Fitting a nanobody to the strands of YmaF

A tyrosine stands among the short strands that form one face of YmaF, a protein from Sporomusaceae, with hydrophobic side chains, acidic groups and accessible backbone around it. The binder placed against this face is a nanobody. Every structure and outcome here is computed, and none has been measured.

The target, which may be one domain of the protein: MSEEQERKPGHEDNEGRRGVHVHGYNTLTEVADEHQHVIMGVSAPARLAEGSHIHRVRGRTSFHVDHWHWYDVLSGPAVAMPGGQHIHYFAGETSFDDNHTHDYSGVLGLSPDVMDDDCDDDKYYMMKPKYPKRD

The starting nanobody: QVQLQESGGGLVQPGGSLRLSCAASGDTVKINIMGWYRQSPGKQRELVATILLDGQIIHVYSVKGRFTISRENAKNAWYLQMNSLKPEDTGVYYCHAVLKGSRESWGQGTQVTVSS

Residues are numbered sequentially along each chain, not by an antibody scheme. At the start, the tyrosine, target Y89, is touched by all three binding loops, through I33 in CDR1, T50 and L52 in CDR2, and V98 in CDR3. Each mutant is made from, and compared with, the best design so far, called the parent sequence.

D54T, in CDR2, is computed to be strongly favorable. The aspartate only grazes target T27, E30 and S105, whereas the threonine rests against target L28. Its methyl group suits a leucine neighbor, and removing a negative charge near target E30 probably helps as well. This mutant becomes the parent sequence.

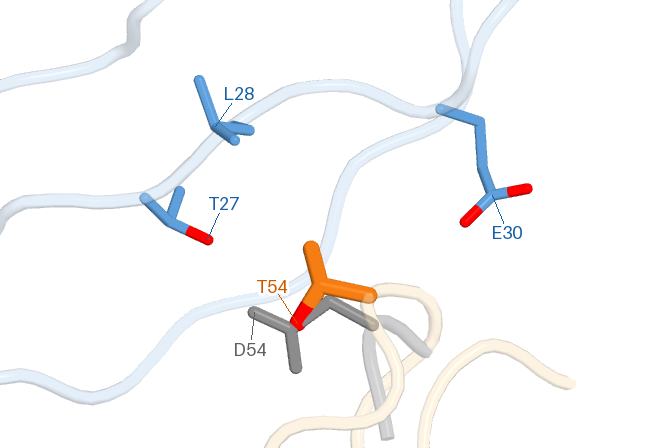
D54T near target T27, L28 and E30, with the old side chain in gray, the new one in orange and target residues in blue. In every panel, a dashed line is a polar contact in that particular model; the text counts only contacts that most of the models share.

K100R, in CDR3, is predicted to be harmless, with no real gain. The lysine lies against target G92 and D103 and forms a salt bridge with D103. Arginine keeps that bridge and also pairs with target E93. Elsewhere, binder K30 gains salt bridges to target E30 and D103, while binder N32 loses its hydrogen bond to the target G92 backbone. Either positive side chain seems to suit this acidic patch, and the parent sequence keeps its lysine.

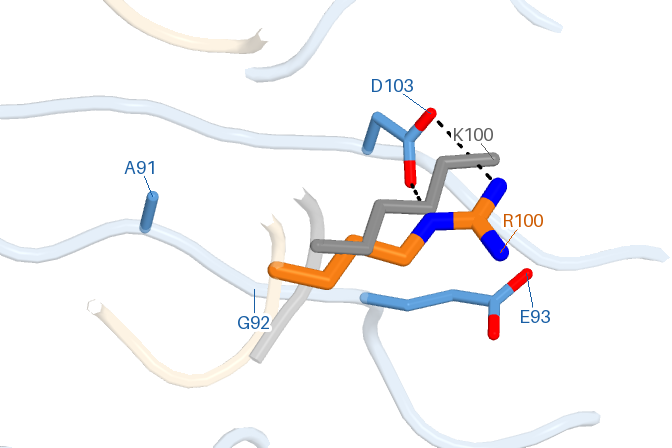
K100R beside target G92, E93 and D103.

I33K/L52F/L53W, spanning CDR1 and CDR2, is predicted to be severely damaging. In the parent sequence, I33 touches target Y89 and S105, L52 covers G106 and V107, and L53 fits against E30 and the stretch from D103 to S105. The mutant has no reliable modelled pose. A buried charge or overly bulky rings could be responsible, but the three mutations cannot be judged separately.

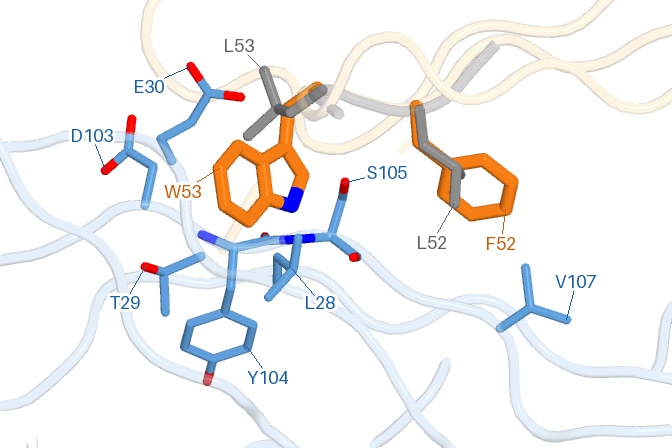
L52F and L53W laid onto the earlier design's pose, near target E30, D103, Y104, S105 and V107.

With V98R, in CDR3, the modelled interface deteriorates sharply. The valine sits against the ring of target Y89, and with arginine the nanobody can no longer be placed with confidence. A long, charged side chain is presumably hard to accommodate where a compact hydrophobic one meets the ring.

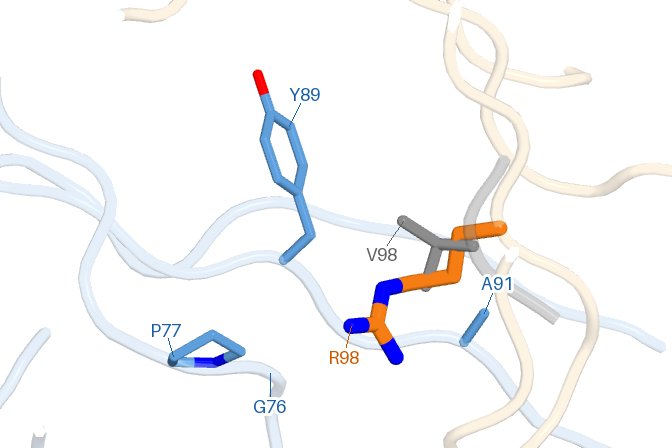
V98R with target P77, Y89 and A91.

T50Y/L53I/S102N, which alters CDR2 and CDR3, brings a predicted gain. Y50 gives up the threonine's hydrogen bond to target Y89 but still lies against it. I53 keeps the leucine's contacts, including a backbone hydrogen bond to target S105. N102 still bonds to the backbone of target L74 and A91 and now touches Y89, though it loses the serine's main-chain pairing with A91.

Elsewhere, binder K30 forms salt bridges with target E30 and D103, and the backbone of binder N32 bonds to S105, while binder L52, K100 and E104 each lose some packing. This comparison cannot assign credit to any one mutation. All three pass into the parent sequence.

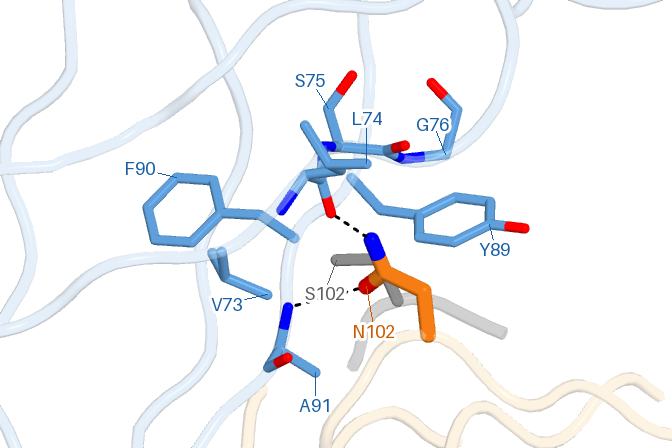
S102N among target L74, S75, Y89 and A91.

N102S, which returns this CDR3 position to serine, is predicted to be advantageous. The serine keeps the hydrogen bonds to the backbone of target L74 and A91, stays against S75, and restores the main-chain pairing with A91. Neither it nor binder I33 now packs against target Y89. The shorter side chain probably lets the two backbones approach properly. The preceding gain therefore appears to come from T50Y, L53I or both, and the parent sequence now carries these with D54T and S102.

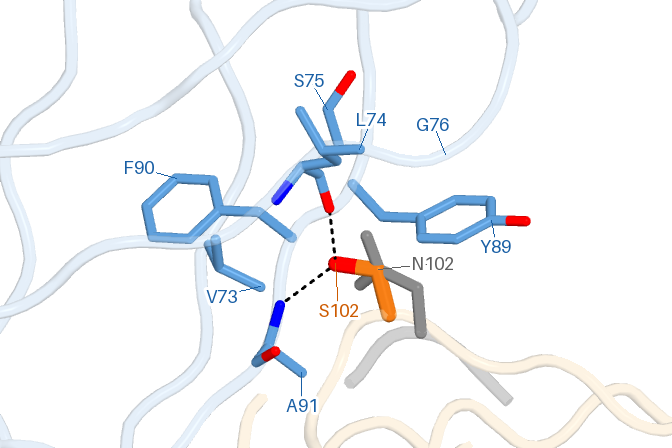
N102S among target L74, S75, Y89 and A91.

S102G, at the same CDR3 position, is computed to be strongly unfavorable. Glycine preserves the main-chain pairing with target A91 but loses the serine's other hydrogen bonds, to L74 and A91, and its contact with S75. Extra packing by binder I33 and L52 does not compensate. Small size alone is evidently not enough: the hydroxyl seems to matter, and glycine may also loosen the loop. Serine stays.

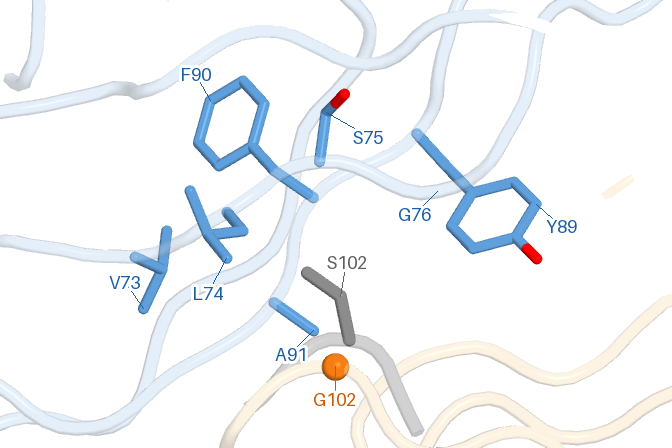
S102G with target L74, S75 and A91.

S102R gives a large predicted loss. The arginine lies against target L74 and bonds to the backbone of S75, but the serine's hydrogen bonds to L74 and A91 disappear, including the main-chain pairing. Although arginine is a good hydrogen-bond donor, it is probably too long to reach backbone groups so close at hand while CDR3 stays in place.

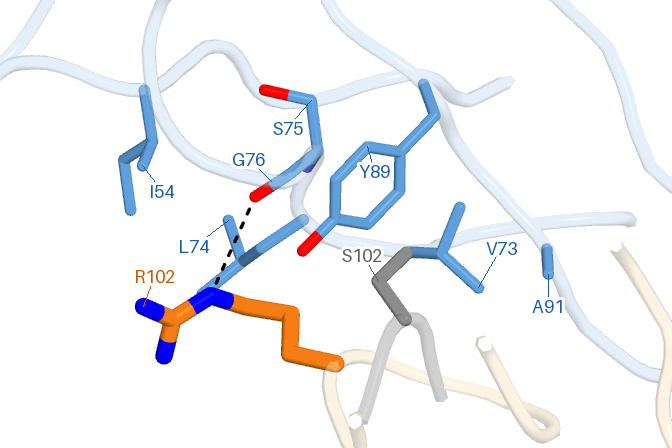
S102R near target L74, S75, G76 and A91.

L52N, in CDR2, is predicted to be very harmful. The leucine covers target G106, whereas the asparagine moves to S105 and hydrogen-bonds to its backbone. Glycine leaves a flat patch of strand that a hydrophobic side chain can shield. The new bond probably does not repay the loss of that cover and the cost of stripping water from an amide, so leucine is retained.

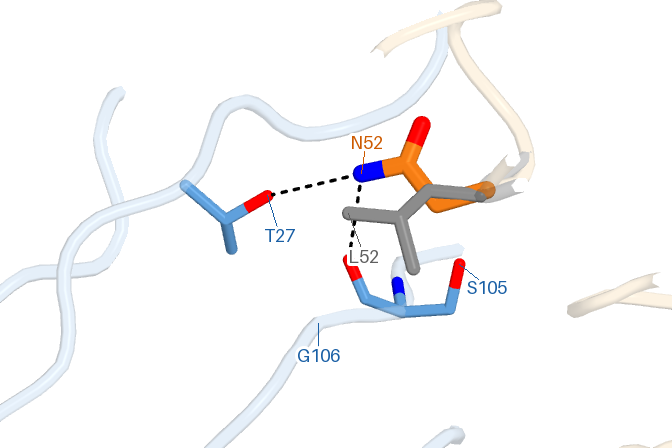
L52N beside target S105 and G106.

S102Y, in CDR3, makes the modelled interface deteriorate greatly. The ring lies along target S75, G76 and P77, and none of the serine's hydrogen bonds to L74 or A91 survives. Binder V98 loses its packing on target Y89, and binder E104 loses a hydrogen bond to it. Tyrosine has a hydroxyl too, but at the far end of a bulky ring that seems to displace the loop.

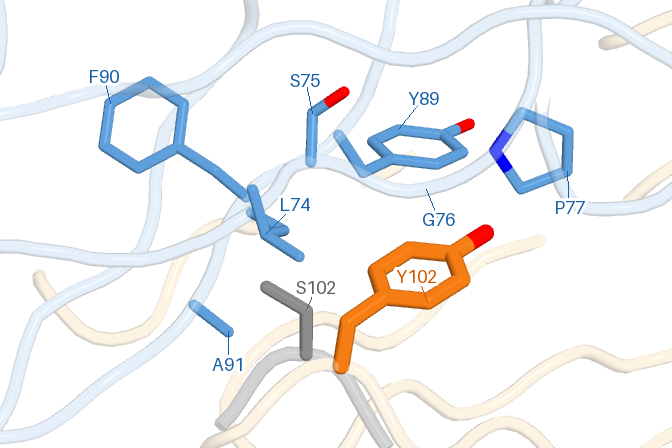
S102Y with target L74, S75, G76, P77 and A91.

Y50L/V98L/L99W, across CDR2 and CDR3, is computed to be highly unfavorable. Y50 lies against target Y89 and V107, while L50 only brushes V107. L98 still meets Y89, and W99 finds no lasting contact where the leucine grazed target A91. Binder G101 loses its main-chain bond to A91, and binder S102 lets go of target L74 and S75. Both lost aromatic packing and a shifted CDR3 may contribute, so no single mutation can be blamed.

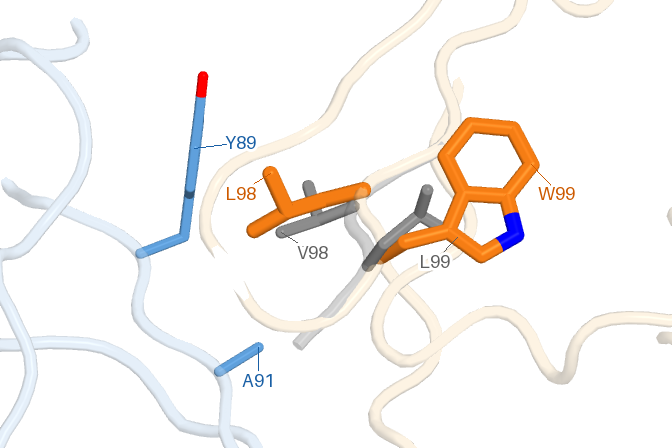
V98L and L99W near target Y89 and A91.

For T28K/L99G/K100P, in CDR1 and CDR3, the predicted loss is large. In the parent sequence, T28 makes no persistent contact and L99 hardly reaches target A91, but K100 lies on target G92 and now pairs with E93. The mutant yields no dependable pose. Proline removes the charge, and together with glycine it could reshape the loop just before G101 and S102, though the individual effects are unknown.

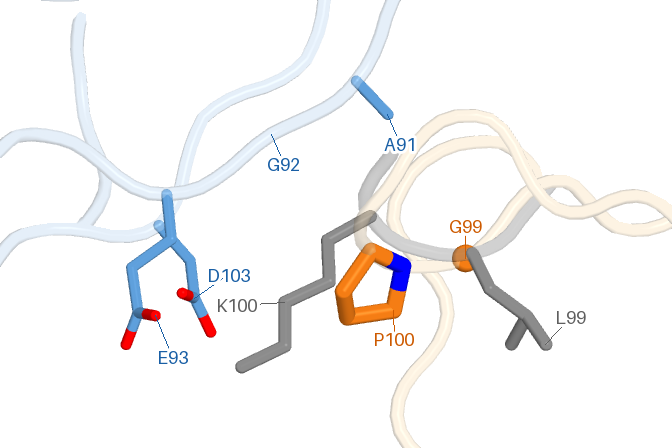
L99G and K100P laid onto the earlier design's pose, near target A91, G92, E93 and D103.

N32E, in CDR1, is predicted to be highly damaging. The asparagine touches target A91 and hydrogen-bonds to the backbone of G92 and Y104. Glutamate keeps the A91 contact and the main-chain bond to target S105, but it loses the bonds to G92 and Y104 and brings a negative charge close to target D103. Binder K30 also loses its salt bridges. Charge repulsion and the missing amide donor are both likely causes.

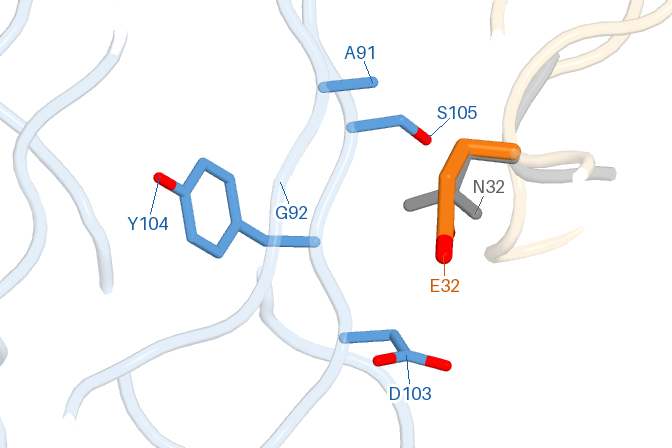
N32E among target A91, G92, D103 and Y104.

Y50F, in CDR2, is predicted to be tolerated, leaving the design about level with the parent sequence. Phenylalanine keeps the contact with target V107 and loses the one with Y89, which binder I33 now touches. The hydroxyl thus appears dispensable while the ring remains. With no gain, Y50 stays.

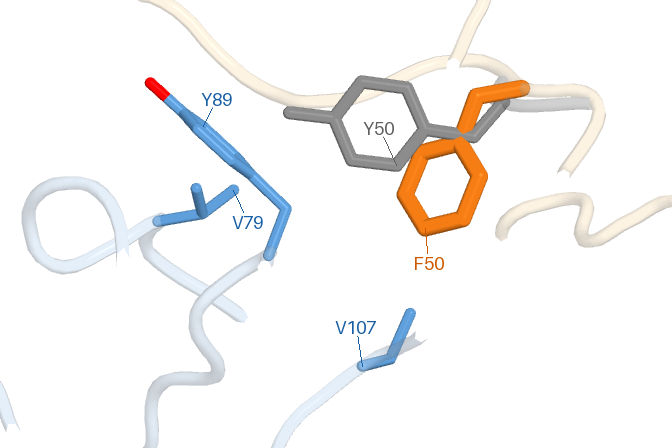
Y50F near target V79, Y89 and V107.

I33L/L52G/I58L, in CDR1 and CDR2, is predicted to be severely harmful. The original side chains line up along one target strand, with I33 on S105, L52 on G106 and I58 on V107. No trustworthy pose emerges for the mutant. Removing the side chain at 52 would uncover the strand, which agrees with the L52N result, but either new leucine could contribute too.

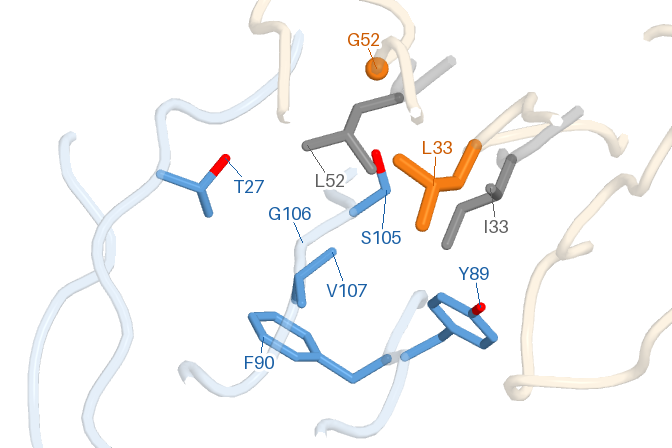
I33L and L52G with target Y89, S105, G106 and V107.

N32L/I33S/H96D, in CDR1 and CDR3, produces a large predicted loss. L32 lies against target A91, G92 and D103 without any of the asparagine's hydrogen bonds. S33 only skims target S105, and D96 lacks the histidine's contact with target Y89. Binder K30 loses its salt bridges, although binder K100 gains one to target D103. The result fits a need for an amide at 32, without isolating it from the other mutations.

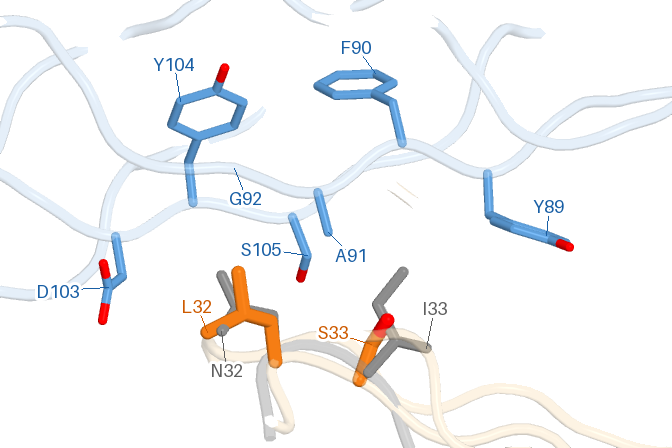
N32L and I33S near target Y89, A91, G92, D103 and S105.

The best design overall is the parent sequence carrying T50Y, L53I and D54T. Its interface is modelled with confidence and is computed to be far more favorable than that of the starting nanobody.

Its sequence: QVQLQESGGGLVQPGGSLRLSCAASGDTVKINIMGWYRQSPGKQRELVAYILITGQIIHVYSVKGRFTISRENAKNAWYLQMNSLKPEDTGVYYCHAVLKGSRESWGQGTQVTVSS

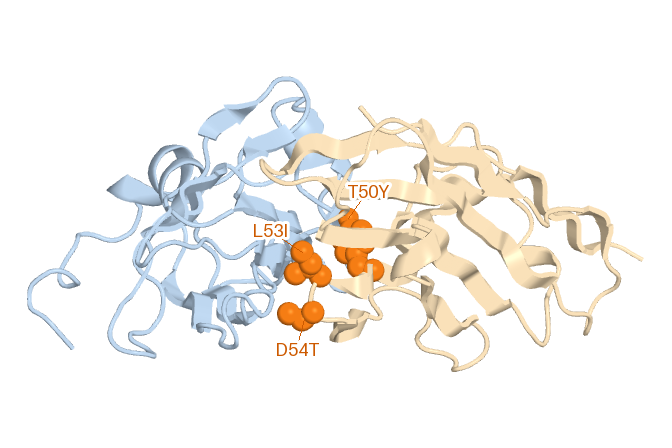
The whole final complex, with the target in pale blue, the binder in pale orange and the side chains that differ from the start as orange spheres.

On this target, the predictions favor close hydrophobic cover of the strands. An aromatic ring at binder position 50 lies over target V107, with Y50, H96 and V98 gathered around target Y89. Leucine at 52 covers target G106, isoleucine at 53 fits against D103 to S105, and an uncharged threonine at 54 meets L28.

They also favor short polar side chains that reach the target's backbone. Serine at binder 102 bonds to target L74 and A91 while letting the main chains pair, and asparagine at 32 bonds to G92 and Y104. Positive charge suits the acidic edge formed by target E30, E93 and D103, supplied by binder K30 and by lysine or arginine at 100.

The changes to avoid, by these predictions, are a negative charge at binder 32 or 54, arginine at 98, a polar replacement for leucine at 52, and either glycine or a large side chain at 102.